Client: What surface of the target does the binder cover?

Consultant: The target is a nuclear transport factor 2 family protein from Actinomycetes. The binder covers one face of a helix, the neighbouring strand and loop segments, and the end of the chain. The patch mixes aromatic side chains with polar groups and exposed backbone.

Client: Here are the sequences.

Target: MTNKTVAGTLTALDRLEIQELTTGYGVHHDRRDFASLRECFTPDATYIMHITDGPTFGPHQGPVAIVGQIQAFKESQNDVRRHHISNIQIEPLGDDIASVLSYVLVSASDIDGLAIKTVGTYADTVVRTPAGWRIARKELQLDSTF

Starting binder: QNKKEIKELMKEIEEEIKEIRKGKDEEGIELLQQLEYLYFQLFQLLKSGDHDHDEDKIEKIKKKLKELLQ

Predicted structure:
Amino acid sequence: MTNKTVAGTLTALDRLEIQELTTGYGVHHDRRDFASLRECFTPDATYIMHITDGPTFGPHQGPVAIVGQIQAFKESQNDVRRHHISNIQIEPLGDDIASVLSYVLVSASDIDGLAIKTVGTYADTVVRTPAGWRIARKELQLDSTF
Amino acid sequence: QNKKEIKELMKEIEEEIKEIRKGKDEEGIELLQQLEYLYFQLFQLLKSGDHDHDEDKIEKIKKKLKELLQ
């Protein structure tokens, strides 16, 4: 019997769990579930955000600092936003580590209507921990401000 | 006029952020988050170009920056 997994060093279940981690980040973000959002990250995780033709924010280190920045930027938002995370590409870097590319489209709606607020890409490094897969590095490149 | 003032404030905030990053205490993390938010607001004003409302928003940002740096 072959012992080869479907995806090289990652099993099909690993890939599903990584996909749920990646999309779950957006759900926790949109629901302002900051406890669950912090749990997406390893204790020493980093987060950096680049805005095309604009500023770079970070790197921020650790879940408290990362989610604190996200929370601070949400304080002025008076609309309903959703992170639509898609086009997920998982590349194994080892048995317990992978890179993950994904797209994000952020919709915003209020009494005046619905708009696309910004779009961008996430470049993540995810690692296996005793509690499951977690984000060790997240880099966001936004095409416009938000 | 407003664009020049916005850019000057953004430079001031950049310098403060650099100093905080050289620092060592955890209180700097919260200040960094607030300064990054003010910088973000200024950047959005720079991109919008709405002269009629910029002065009020700029004054609010200046007041908050002064409070943060006391």
């Amino acid at each position: 019997m072959t012992n080869k997994t479907v995806a090289g060093t990652l099993t099909a279940l690993d890939r599903l769990e990584i996909q749920e981690l990646t999309t779950g980040y957006g759900v926790h973000h949109d629901r302002r579930d900051f406890a669950s959002l912090r749990e997406c990250f390893t204790p020493d995780a980093t987060y950096i955000m680049h805005i095309t033709d604009g500023p770079t924010f970070g790197p921020h280190q650790g879940p408290v600092a990362i989610v604190g920045q996200i929370q601070a930027f949400k304080e002025s938002q008076n609309d309903v936003r959703r992170h639509h995370i898609s086009n997920i590409q998982i590349e194994p870097l080892g048995d317990d580590i992978a890179s993950v590319l994904s797209y994000v489209l952020v919709s915003a709606s209020d009494i005046d209507g619905l708009a696309i607020k910004t779009v961008g890409t996430y470049a993540d490094t995810v690692v296996r921990t005793p509690a499951g897969w977690r984000i060790a590095r997240k880099e966001l490149q936004l095409d416009s401000t938000f | 006029q407003n664009k020049k003032e916005i850019k000057e404030l953004m430079k001031e905030i950049e310098e403060e952020i650099k100093e905080i990053r050289k620092g060592k205490d955890e209180e700097g993390i919260e200040l960094l988050q607030q300064l990054e938010y003010l910088y973000f607001q200024l950047f959005q004003l720079l991109k919008s170009g709405d002269h009629d409302h910029d002065e009020d928003k700029i004054e609010k940002i200046k007041k908050k920056l002064k409070e943060l740096l006391q």

How do they meet?

Consultant: All the structures and outcomes here are computed, not measured. The binder's second helix supplies Gln33, Glu36, Tyr37, Tyr39, Phe40 and Phe43, and its first helix adds Arg21. They face the target's helix from Ala65 to Ser76, its stretch from Gly54 to His60, and its terminal Thr145 and Phe146. Each mutant is compared with the reference, meaning the best design so far.

Client: What does p.Gln33Asn + p.Glu36Val do in the binder's second helix?

Consultant: It ranks lower than the starting design, which remains the reference. Binder Gln33 hydrogen-bonds to the backbone of target Ala65 and lies against Gly68. Binder Glu36 rests on target Phe57 and hydrogen-bonds to His60 and the Gly58 backbone. The mutant's placement is too uncertain to describe new contacts. Asparagine has less reach and valine cannot form those bonds, but neither change can be blamed individually.

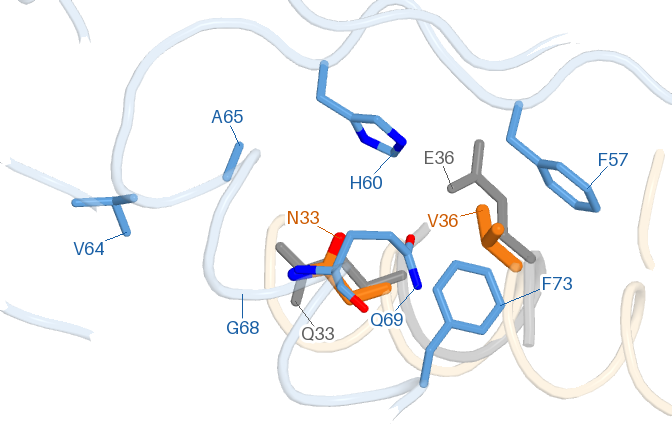
The p.Gln33Asn + p.Glu36Val site near target Phe57, His60, Ala65 and Gly68, with old side chains in gray, new ones in orange and target residues in blue. Throughout, dashed lines are the polar contacts of just the one model drawn; a bond that most other predictions lack is treated as absent in the text.

Client: And p.Phe40His, a turn further along?

Consultant: This mutant ranks far higher and becomes the reference. Phenylalanine sits among target Phe57, Phe73 and Phe146; histidine keeps those neighbours and also reaches Thr145. Elsewhere, binder Arg21 gains a hydrogen bond to the target's Pro59 backbone, and binder Ile29 meets Ala65. A smaller ring with polar nitrogens plausibly suits a site where aromatic side chains border the polar end of the chain.

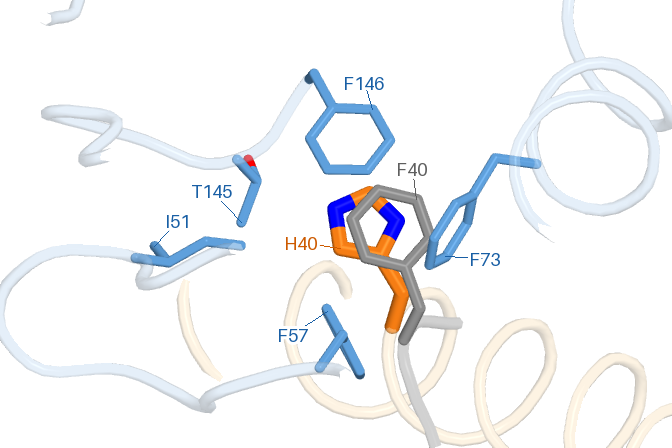
The p.Phe40His change beside target Phe57, Phe73, Thr145 and Phe146.

Client: What about p.Gln44Lys on the same helix?

Consultant: The ranking holds level, so Gln44 stays. Both side chains lie against target Thr145, and the added positive charge finds no new partner.

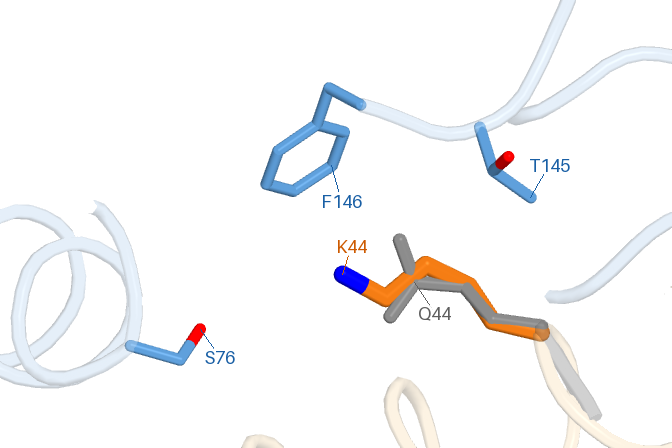
The p.Gln44Lys change with target Ser76, Thr145 and Phe146.

Client: How does p.Leu32His fare, earlier in that helix?

Consultant: It is expected neither to help nor to hurt, and is not kept. Histidine leans on target His60 just as leucine does. Binder Tyr37 picks up contact with target Ala72, while binder Arg21 loses its bond to the Pro59 backbone. Position 32 seems to tolerate quite different chemistry.

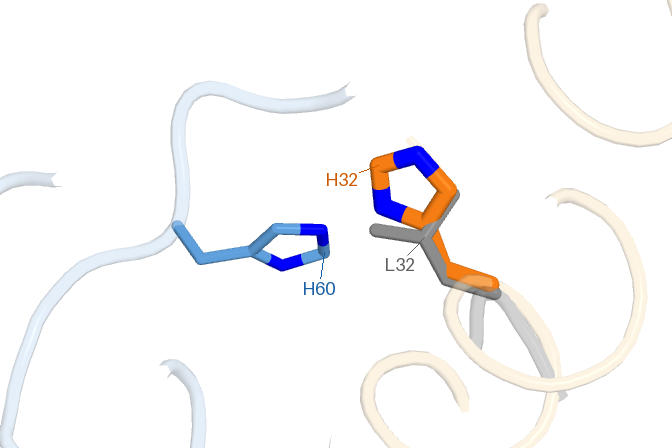
The p.Leu32His change next to target His60.

Client: What happens with p.Tyr39Leu, in the middle of the helix?

Consultant: It ranks higher, and Leu39 joins His40 in the reference. Leucine covers the same target residues as tyrosine, Pro55 and Phe57, so this nonpolar patch apparently needs no ring or hydroxyl. Binder Phe43 now reaches target Ile51 and Asp53, and binder Arg21 settles against Gly58. In exchange, binder Leu32 leaves His60 and Gln33 loses its bond to Ala65. The smaller side chain may let the helix sit more snugly against the strands.

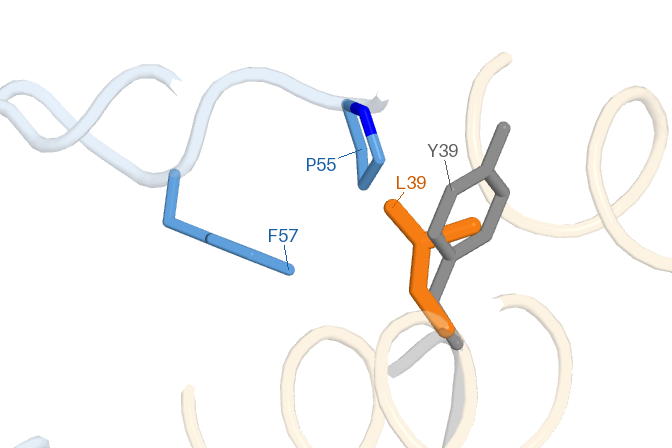
The p.Tyr39Leu change over target Pro55 and Phe57.

Client: And p.Gln33Phe, facing the target's helix?

Consultant: It ranks about the same, and the reference keeps Gln33. Glutamine lies against target Gly68 and Gln69, with its own backbone hydrogen-bonded to Gln69. Phenylalanine lacks that bond but spreads over His60, Ala65 and Ala72 as well, and binder Glu36 gains a hydrogen bond to Gln69. The wider footprint brings no predicted advantage, perhaps because the gains and losses cancel.

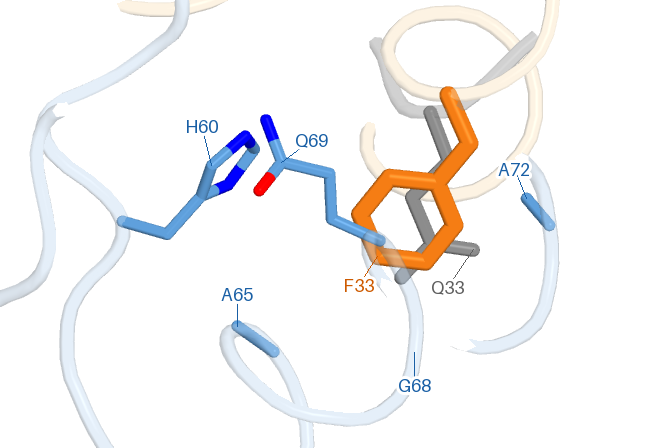
The p.Gln33Phe change with target His60, Ala65, Gly68, Gln69 and Ala72.

Client: What does p.Asp50Glu do in the binder's loop?

Consultant: The ranking is essentially unchanged, and Asp50 stays. Neither acid makes lasting contact with the target, so an extra methylene has little to act on.

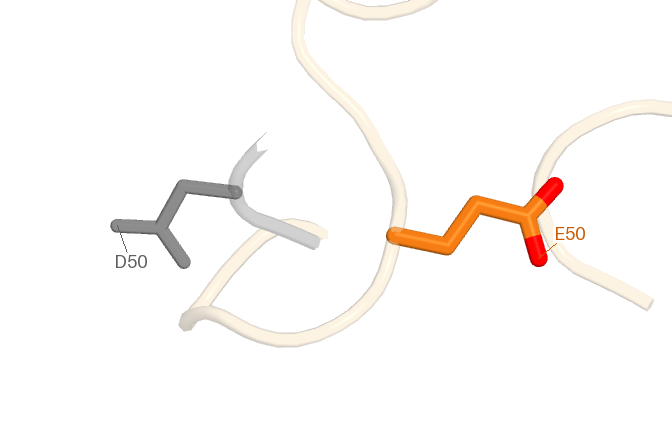
The p.Asp50Glu change, with the old binder laid onto the new pose and no target residue close enough to draw.

Client: Back on the second helix, what about p.Tyr37Phe?

Consultant: This mutant ties with the reference and is not carried forward. Tyrosine touches target Phe73 and Ser76; phenylalanine touches both, plus Ala72. The hydroxyl bonds to Ser76 in the starting design, but it appears dispensable in this reference.

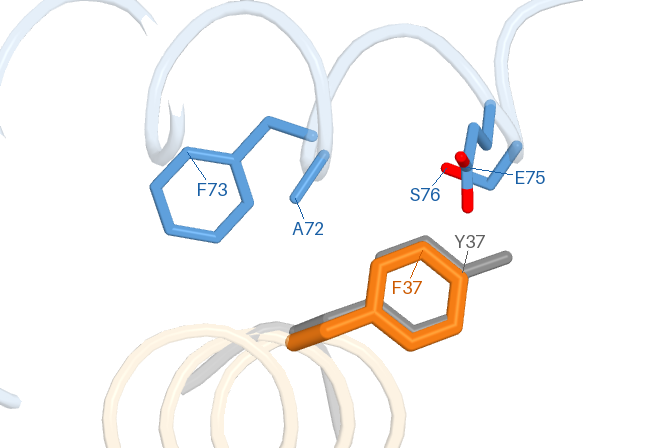
The p.Tyr37Phe change with target Ala72, Phe73, Glu75 and Ser76.

Client: And next door, p.Glu36Ala?

Consultant: That is expected to hurt badly, so Glu36 stays. Glutamate lies against target Phe57 and Gln69 while hydrogen-bonding to His60 and the Gly58 backbone. Alanine retains only the Phe57 contact. Binder His40 also loses a hydrogen bond that it makes in this reference, to the backbone of target Phe146. A methyl group presumably can neither fill the space nor satisfy the polar partners.

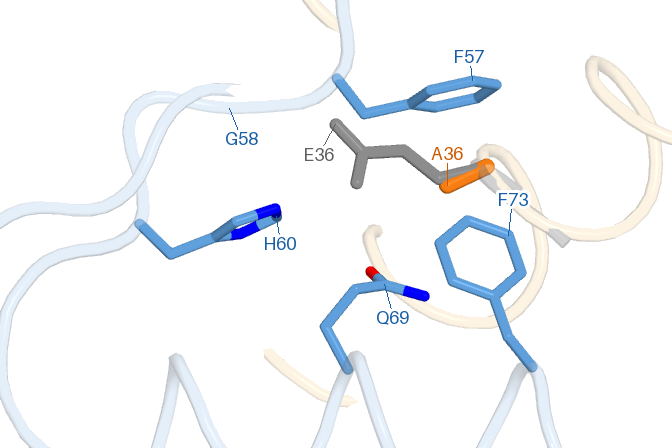
The p.Glu36Ala change with target Phe57, Gly58, His60 and Gln69.

Client: How about p.Glu36Ser?

Consultant: It also ranks far lower and is discarded. Serine touches target Phe57 and Phe73 but makes neither of glutamate's hydrogen bonds and misses Gln69. Polarity alone seems insufficient; the side chain probably needs the length to reach the target's loop.

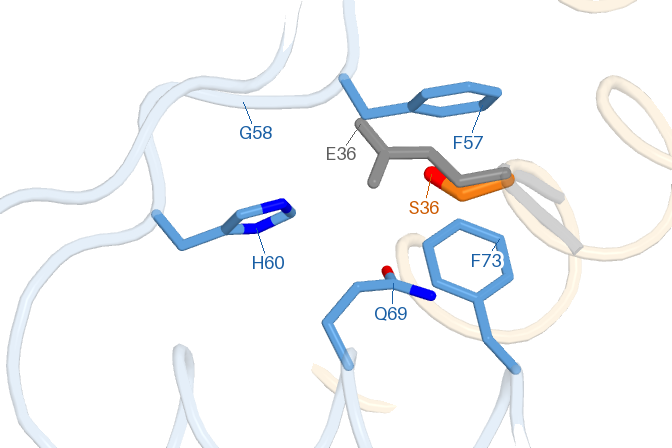
The p.Glu36Ser change with target Phe57, Gly58, His60, Gln69 and Phe73.

Client: What comes of p.Leu32Val + p.Tyr37Val, both on that helix?

Consultant: The pair is expected to help, and both valines enter the reference. Leu32 only grazes target Gln69, and Val32 only grazes His60 and Gln69. At binder position 37, contact shifts from target Phe73 and Ser76 to Ala72 and Phe73, a nonpolar spot that could suit a compact hydrocarbon. Binder Gln33 also regains its bond to the Ala65 backbone. Less bulk may let the helices fit together better, though neither valine can take the credit alone.

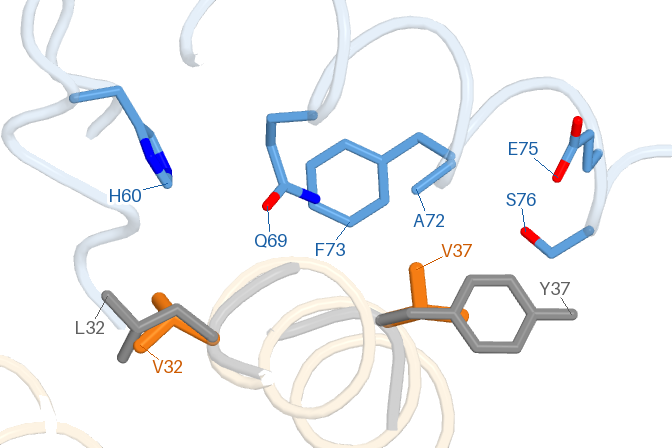
The p.Leu32Val + p.Tyr37Val changes with target His60, Gln69, Ala72, Phe73 and Ser76.

Client: And p.Glu36Gln + p.Phe43Leu, two turns apart?

Consultant: Together they rank lower, and neither is kept. Glutamine preserves glutamate's bonds to target Gly58 and His60, adds one to Gln69 and touches Phe73. Leucine keeps phenylalanine's contacts with target Ile51, Pro55 and Thr145 but misses Gly54. Binder Gln44 gains a bond to Thr145, while Gln33 and His40 lose theirs to the Ala65 and Phe146 backbones. The cost could come from the missing charge, the missing ring, or both.

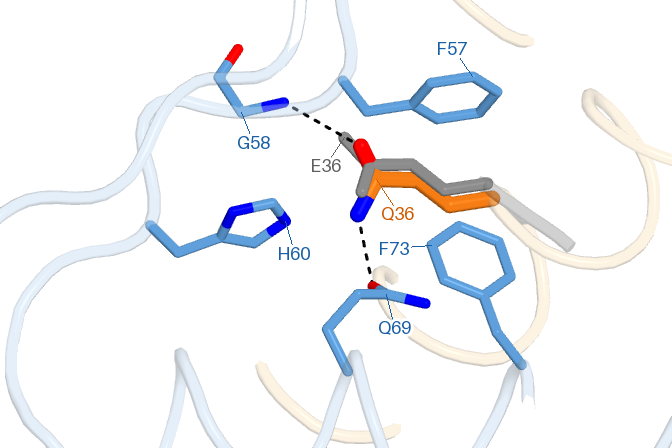
The p.Glu36Gln change with target Phe57, Gly58, His60, Gln69 and Phe73.

Client: What does p.Val37Arg do, opposite the target's helix?

Consultant: It is expected to hurt, so Val37 remains. Arginine keeps valine's contact with target Ala72 and forms a salt bridge with Glu75, but gives up Phe73. Binder His40 swaps its bond to the Phe146 backbone for one to Thr145, and Gln33 loses its bond to Ala65. An ion pair at the edge of the site apparently does not repay those losses.

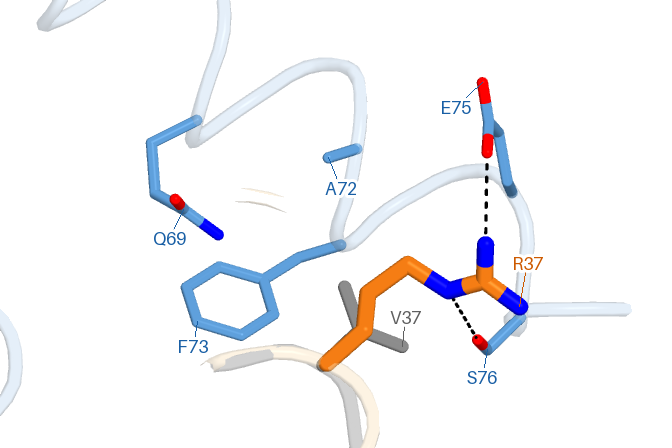
The p.Val37Arg change with target Ala72, Phe73 and Glu75.

Client: What about p.Ile6Val in the binder's first helix?

Consultant: It ranks level with the reference, which keeps Ile6. Neither residue steadily touches the target, and trimming a carbon there appears harmless.

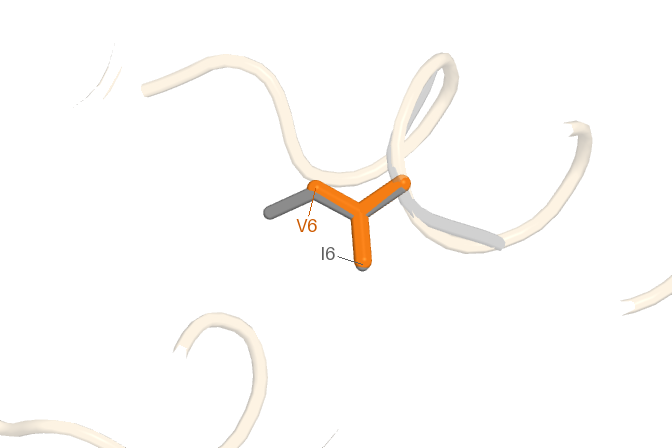
The p.Ile6Val change, with no target residue close enough to draw.

Client: And p.Glu14Pro in that same helix?

Consultant: There is no clear shift in rank, and Glu14 stays. Glutamate merely brushes target Pro55, and proline has no persistent contact. Binder Gln33 loses its bond to Ala65 with no evident cost. Proline usually disrupts helices, so a level ranking says little about how well this mutant would fold.

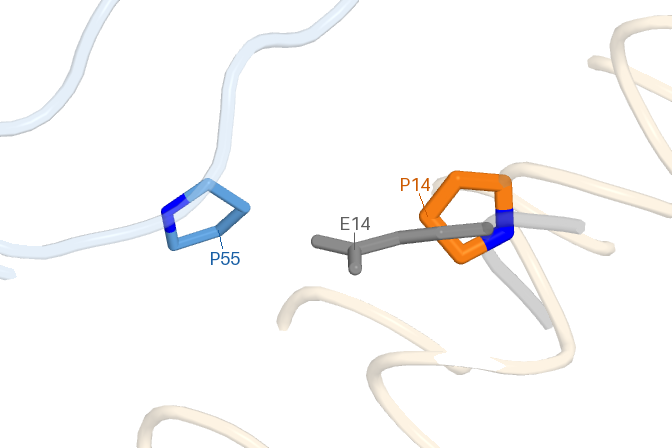
The p.Glu14Pro change near target Pro55.

Client: How does p.Arg21Lys + p.Glu36Leu do, with one change on each of those helices?

Consultant: It ranks lower, leaving the reference as it is. Arginine lies against target Gly58 and bonds to its backbone, whereas lysine only skims Gly58 and Pro59. Leucine keeps glutamate's contacts with target Phe57 and Gln69 but cannot bond to Gly58 or His60. Binder Ile29 and Gln33 also let go of Ala65, and His40 switches its bond from Phe146 to Thr145. Both changes remove polar links to the same target loop, a likely cause, though their shares cannot be separated.

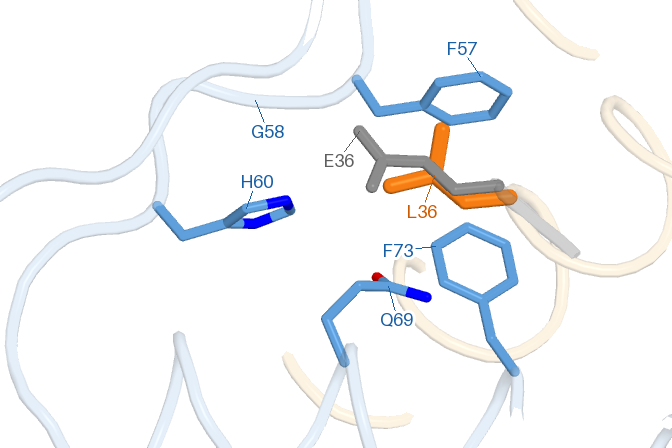
The p.Glu36Leu change with target Phe57, Gly58, His60 and Gln69.

Client: Which design is best overall?

Consultant: The one carrying p.Leu32Val + p.Tyr37Val + p.Tyr39Leu + p.Phe40His. It ranks far higher than the starting design, and its interface is predicted with confidence.

Final binder: QNKKEIKELMKEIEEEIKEIRKGKDEEGIELVQQLEVLLHQLFQLLKSGDHDHDEDKIEKIKKKLKELLQ

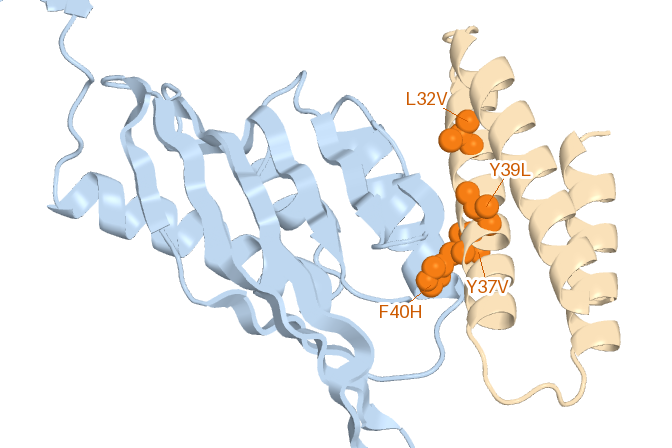
The whole final complex, with the target in pale blue, the binder in pale orange and side chains that differ from the start as orange spheres.

Client: So what does this target want from a binder?

Consultant: The predictions favor a helix with glutamate at position 36, reaching target His60 and the Gly58 backbone, and histidine at 40, lying against Phe57 and bonding to the Phe146 backbone. They favor compact nonpolar side chains nearby: leucine at 39 over target Pro55 and Phe57, and valine at 37 over Ala72 and Phe73, the latter supported only together with valine at 32.

Binder Phe43, spanning target Ile51 to Thr145, and Arg21, at Gly58, look worth keeping, although each is changed only alongside position 36. Binder positions 32, 33 and 44 accept some variety, and the changes at 6, 14 and 50 make little difference.

Above all, the predictions argue against a short side chain at 36, and also against arginine at 37. Extra contacts or a new salt bridge do not by themselves mean stronger predicted binding.